Designing a minibinder against N-alpha-acetyltransferase 20

A phenylalanine stood out on this helical site of N-alpha-acetyltransferase 20, a jawed-vertebrate protein, its aromatic ring lying among hydrophobic and charged neighbours.

Target sequence: MTSLRAFTCDDLFRFNNMCPQYGIPFYLQYLAHWPEYFIVAEAPGGELMGYIMGKAEGSVAREEWHGHVTALSVAPEFRRLGLAAKLMELLEEISEKKGGFFVDLFVRVSNQVAVNMYKQLGYSVYRTVLEYYSASNGEPDEDAYDMRKALSRDSEKKSIIPLPHPVRPEDIE

Starting binder, 81 residues: SLAEEMRRLLARNPSAEEQIAAARAFEARARTSEDRLEARRFILWGQLRLLRAGDPEFIEHAEELVRIFQELEERERKARQ

Predicted structure:
Amino acid sequence: MTSLRAFTCDDLFRFNNMCPQYGIPFYLQYLAHWPEYFIVAEAPGGELMGYIMGKAEGSVAREEWHGHVTALSVAPEFRRLGLAAKLMELLEEISEKKGGFFVDLFVRVSNQVAVNMYKQLGYSVYRTVLEYYSASNGEPDEDAYDMRKALSRDSEKKSIIPLPHPVRPEDIE
Amino acid sequence: SLAEEMRRLLARNPSAEEQIAAARAFEARARTSEDRLEARRFILWGQLRLLRAGDPEFIEHAEELVRIFQELEERERKARQ
């Protein structure tokens, strides 16, 4: 039976295939400021199966207070178990409890598998963010979709009405 | 080297207390500012293992540790100019 629990500083020692996405200082900032949004899935033998890392941000006054998924990762040998959906559900529940209006995330426009997964979880494309993902090796930068799912506080679903024009990364909050 | 000694210690998966004690002993022997920063990094990391995430002391130590990572990265970048 999979165990879902708070991510700890000790888990940074145990990451082999999960931590390389970001440097240790990046993870430390999330542990320091949004520990409740940092959840690890652990197998009965103690192996790390996956994690989700996020934050709460945005203006309450402008009805932009929301949860944000910064990272979601599931180890290859533990895929096809519905773990990604479960981790997303936990972050959405935390965002509901904190009074958020929506949850959002960014995903590469070319990653149609992930885009379709998020749509099945109730997310929709709110806008396109031009050149959000930096390329290496001289390749062009890649656009992101900004995908959103309205929470119960946004009863009229105003937060997910799509914008007609792409934006640049420096123009988003 | 001091960095090698620390790597060997961490490979044994020590307790937070063992890590802190060893890193303080290494700090006392450090001869360069880089070695002192390395020792300080492992002391702070060990202290974070004993603290509750989100508490004021955890935040203070985590922010200091992030600054040390940034300083070491900056020194490496300058060394390659």

That phenylalanine was the target's F13. The binder initially covered it with W45 and R49 from helix 3, while helix 4 lay along target residues I24 to H33. All structures here were computed, and each outcome reflects a model's assessment of the predicted interface, with nothing measured. Every candidate carried binder mutations made in the parent sequence, the best design so far, and was compared with it.

1. R49A with F69Y ranked worse. On helix 3, R49 had formed a salt bridge with the target's D10 and leaned against F13, whereas alanine held no steady contact. On helix 4, Y69 kept the phenylalanine's contacts with target I24 and P25. Binder W45 newly reached C9 and L12, but losing the arginine may have outweighed that.

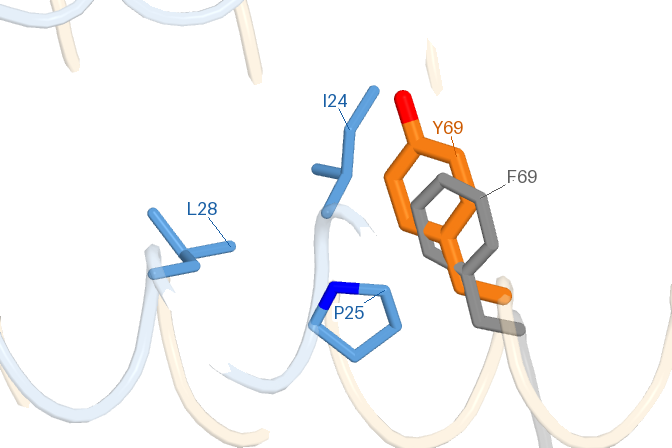
F69Y near I24, P25 and L28, with the old side chain gray, the new one orange and target residues blue. Only one of the repeated predictions is pictured each time, with dashes for its possible hydrogen bonds; the text goes by what most predictions agree on, which may be fewer bonds.

2. Q19D with G54A ranked far worse. Q19, on helix 2, had only grazed the target's F13, and the loop residue G54 had brushed L31, A32 and P35. The candidate could not be placed reliably. Those faint contacts explained little, although glycine permits backbone angles that alanine disfavors.

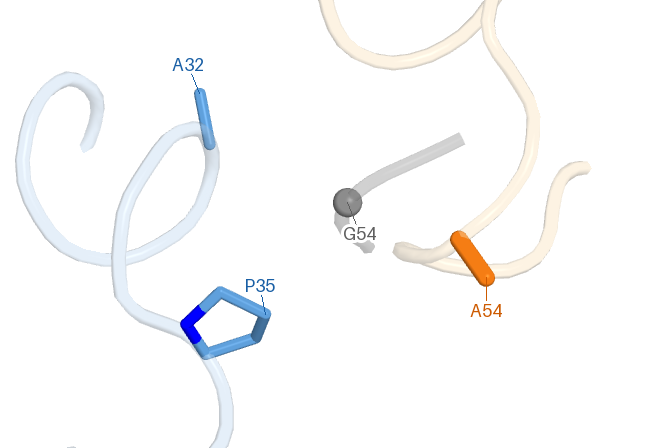
G54A beside target A32 and P35.

3. W45M with A53P was predicted to bind better. On helix 3, methionine kept the tryptophan's contact with target F13 but gave up I24. In the loop, proline rested against L31 and P35, which alanine had scarcely reached. Binder L48 and A62 also gained contact with target L28. A flexible methionine and a stiffer loop may together have let the helices settle closer. This became the parent sequence.

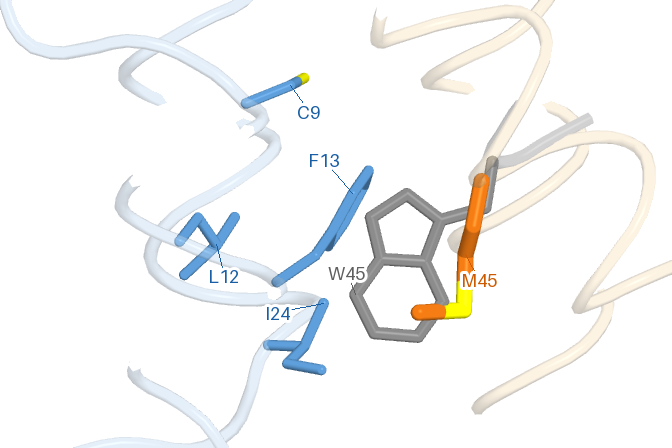
W45M with target C9, L12, F13 and I24.

4. L48W with R49Y brought a large predicted loss. On helix 3, L48 had touched the target's F13 and L28, and R49 had paired with D10. No dependable binding arrangement emerged. Tryptophan may have been too bulky for the leucine's space, but the two mutations could not be judged separately.

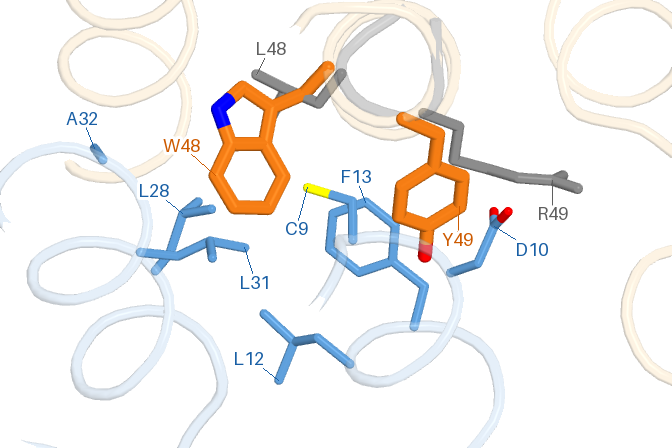
L48W and R49Y laid onto the earlier pose, with target C9, D10, L12, F13, L28, L31 and A32.

5. P53R with I59D ranked far worse. The loop proline had lain against target L31 and P35, and I59 on helix 4 against A32. The model found no convincing placement. Both mutations put charge beside a nonpolar patch, where shedding water would probably be costly.

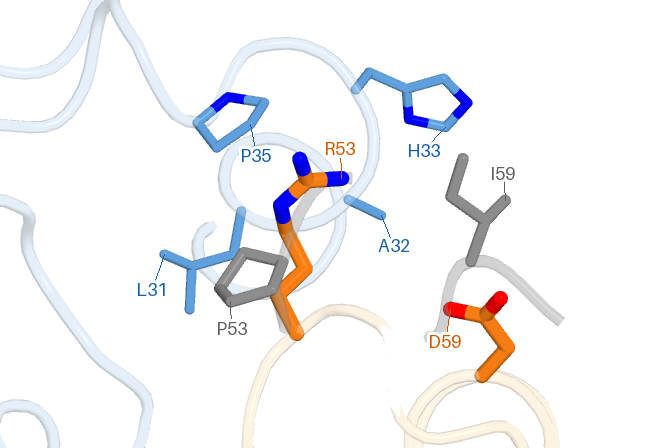
P53R and I59D near target L31, A32, H33 and P35.

6. R49T with I59Y was predicted to bind far worse. The parent's R49 had engaged target D10 and F13, and its I59 had touched A32, but the candidate's position was uncertain. Threonine lacks arginine's reach and charge, and tyrosine may have crowded the contact with A32.

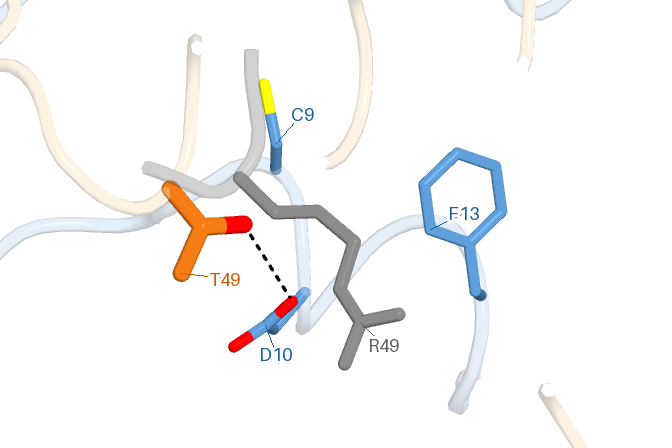
R49T facing target C9, D10 and F13.

7. R49Y with F69Y gave a predicted gain. In place of the salt bridge, Y49 lay against target C9, D10, F13 and R14 and hydrogen-bonded to D10 and R14. Y69 still covered I24 and P25, and the backbone of binder P14 gained a hydrogen bond to target R14. Tyrosine's ring and hydroxyl plausibly suited the mixed surface facing position 49, though neither mutation was tested alone. Both passed into the parent sequence.

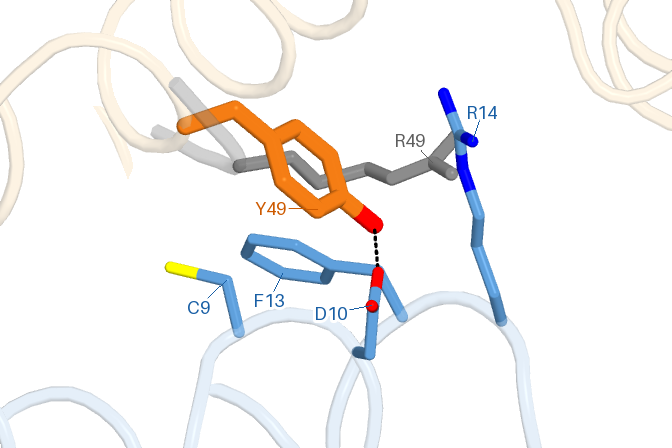
R49Y with target C9, D10, F13 and R14.

8. L48I with E73K ranked worse. Isoleucine kept the target's F13 but exchanged L28 for C9. Position 73, on helix 4, made no lasting target contact with either charge. Branching nearer the backbone may have left isoleucine poorly shaped to span F13 and L28.

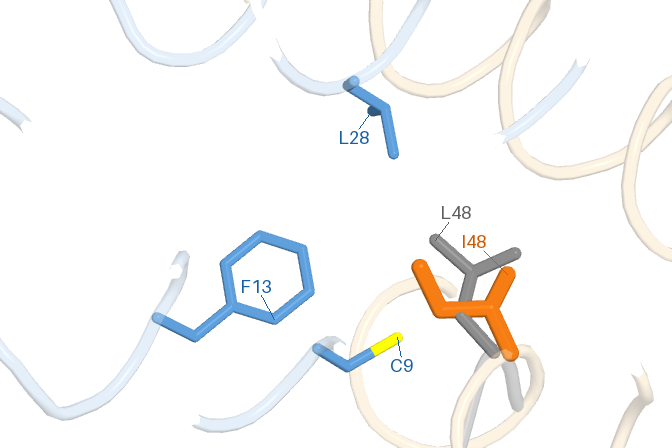
L48I among target C9, F13 and L28.

9. For L48V with I59T, the predicted loss was large. Valine likewise touched target C9 and F13 but missed L28, while T59 replaced a nonpolar contact with a hydrogen bond to the backbone of A32. Binder Y49 lost its contact with F13, and both it and P14 lost their hydrogen bonds to target R14. The smaller side chains apparently unsettled the wider interface.

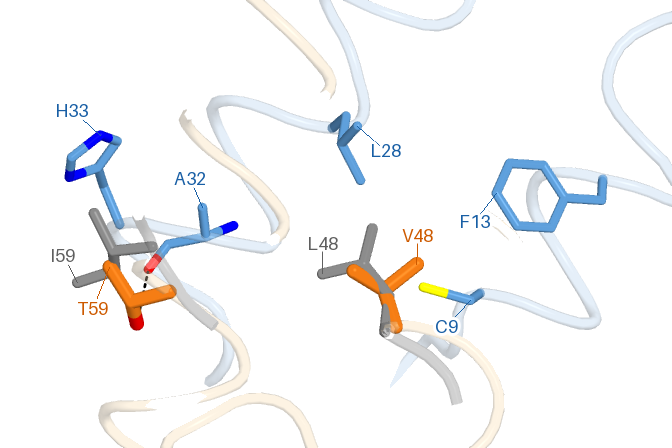
L48V and I59T with target C9, F13, L28, A32 and H33.

10. P14V with L48V was predicted to bind worse. In the binder's loop, V14 preserved the backbone hydrogen bond to target R14, while V48 touched only F13. Each branched replacement for leucine had now let go of L28, suggesting that this contact mattered, although other mutations always came along.

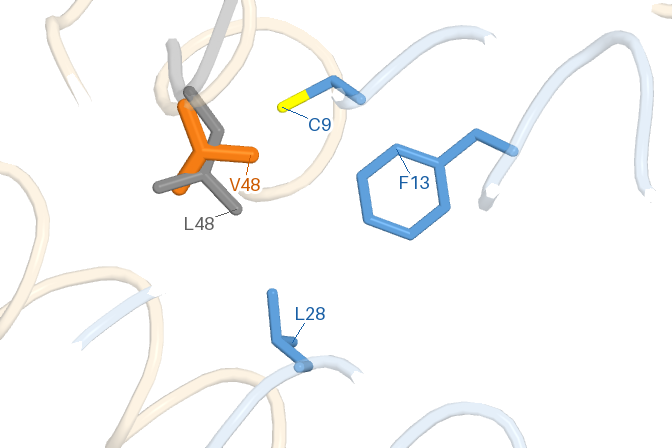
L48V near target C9, F13 and L28.

11. F58Y with E63Q ranked far worse. On helix 4, F58 had nestled against target C9, L31 and A32, and E63 had hydrogen-bonded to H33. The model could not dock this candidate with confidence. An added hydroxyl might have been buried without a partner, and glutamine lacked glutamate's charge.

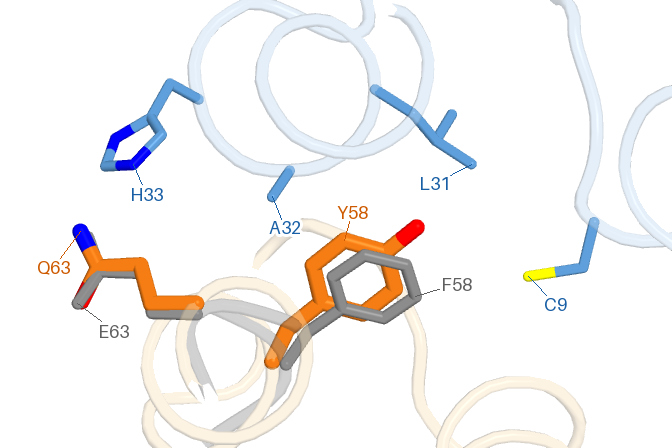
F58Y and E63Q laid onto the earlier pose, with target C9, L31, A32 and H33.

12. E63Q with E73A also gave a large predicted loss, with no trustworthy placement. E63 had bonded to target H33, whereas E73 had no steady partner. Suspicion therefore fell on E63Q, since a carboxylate accepts hydrogen bonds more strongly than an amide, though an indirect effect of E73A remained possible.

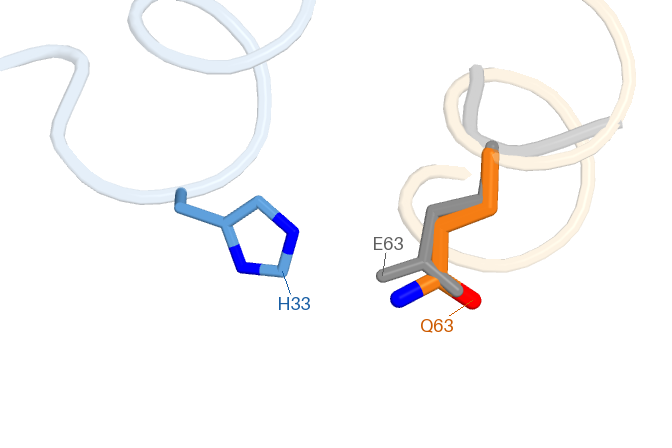
E63Q laid onto the earlier pose beside target H33.

13. P14I with Y49D ranked far worse. I14 lost the backbone hydrogen bond to target R14, and D49 retained none of tyrosine's contacts with C9, D10, F13 and R14. Aspartate is short, and the target's D10 may have repelled it.

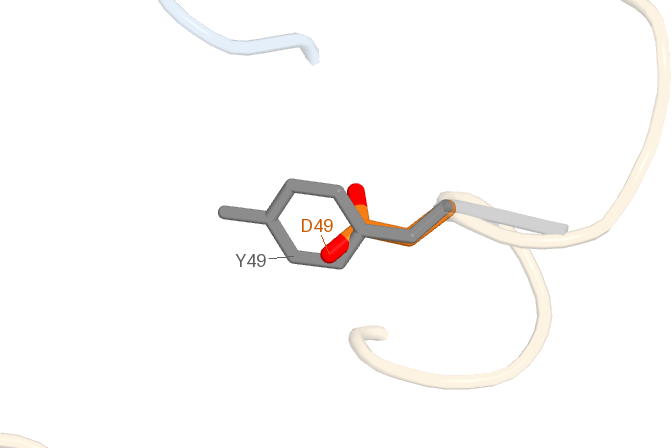
Y49D with the old binder laid onto the new pose, where no target residue is close enough to be drawn.

14. G54A with V66T was predicted to bind far worse. G54 had by now formed a backbone-to-backbone hydrogen bond with target A32, and V66 on helix 4 had fitted against P25, L28 and Q29. The binding geometry became uncertain. Alanine may have strained the loop, as in candidate 2, while threonine brought a hydroxyl to a largely nonpolar contact.

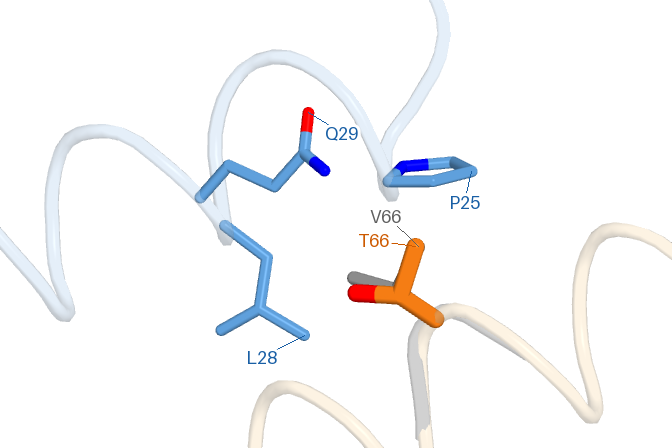
V66T laid onto the earlier pose, with target P25, L28 and Q29.

15. A large predicted loss followed Y49E with Y69M. Glutamate made a salt bridge with target R14 but gave up tyrosine's contacts with C9, D10 and F13. Methionine still reached I24 and P25. The charge pair was probably a poor substitute for a broad aromatic contact, though Y69M may have contributed.

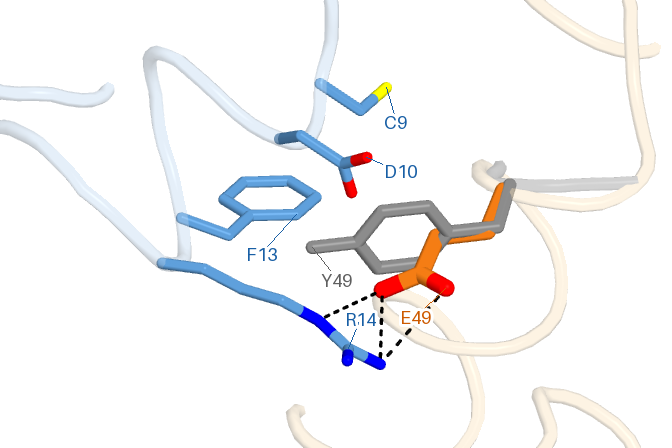
Y49E facing target C9, D10, F13 and R14.

16. A62L with E73L ranked far worse. A62, on helix 4, had sat against target L28, while E73 had made no steady contact. The candidate had no reliable placement, perhaps because leucine needed more room than the close approach to L28 allowed.

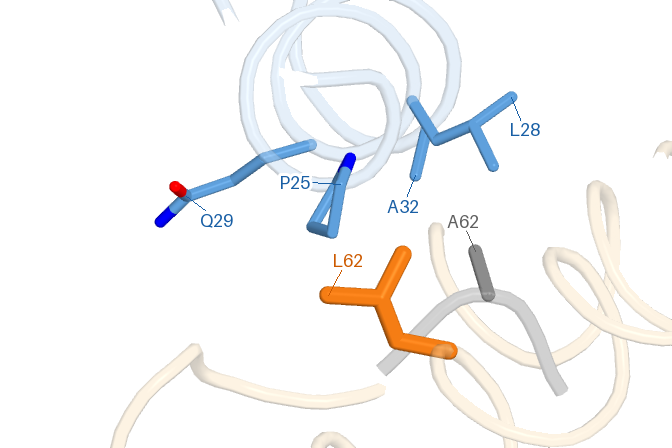
A62L near target P25, L28, Q29 and A32.

17. A62I with L65Y was predicted to bind far worse. A62 had touched target L28, and L65, a helical turn along, had met both F13 and L28. Again the model could not settle on an arrangement. Enlarging both side chains may have pushed helix 4 away.

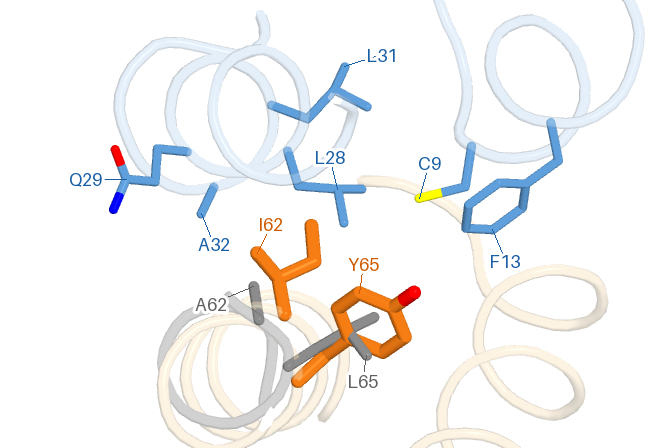
A62I and L65Y with target C9, F13, L28, Q29, L31 and A32.

The best design was candidate 7, carrying W45M, R49Y, A53P and F69Y. It ranked far better than the start, and its predicted interface was confident.

Final binder: SLAEEMRRLLARNPSAEEQIAAARAFEARARTSEDRLEARRFILMGQLYLLRPGDPEFIEHAEELVRIYQELEERERKARQ

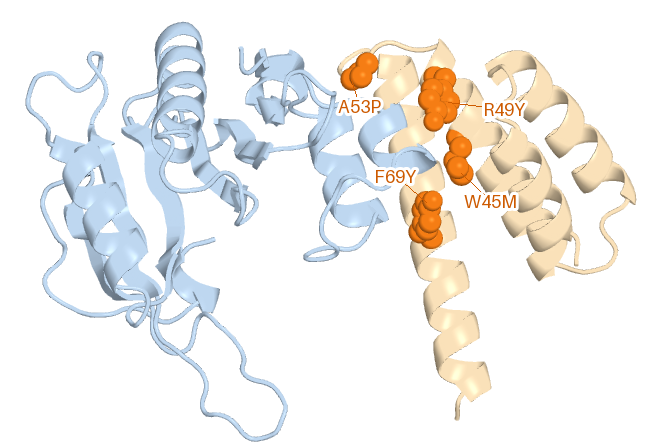
The final complex, with the target pale blue, the binder pale orange and side chains that differ from the start as orange spheres.

Because mutations came in pairs, the lessons for single positions are inferences. The predictions favored a snug hydrophobic centre, with binder M45 on target F13, L48 and L65 spanning F13 and L28, and a small A62 against L28. Around it, they favored nonpolar P53, F58 and I59 over the target's L31, A32 and P35, glycine at loop position 54, V66 against P25, L28 and Q29, and an aromatic residue at 69 over I24 and P25.

At the polar edges, the predictions favored binder Y49 bonding to target D10 and R14, the loop at N13 and P14 also bonding to R14, and E63 facing H33. They argued against small or acidic residues at 49, added bulk at 48, 62 or 65, isoleucine or valine at 48, replacing G54 or E63, and new polar groups at 53, 58, 59 or 66.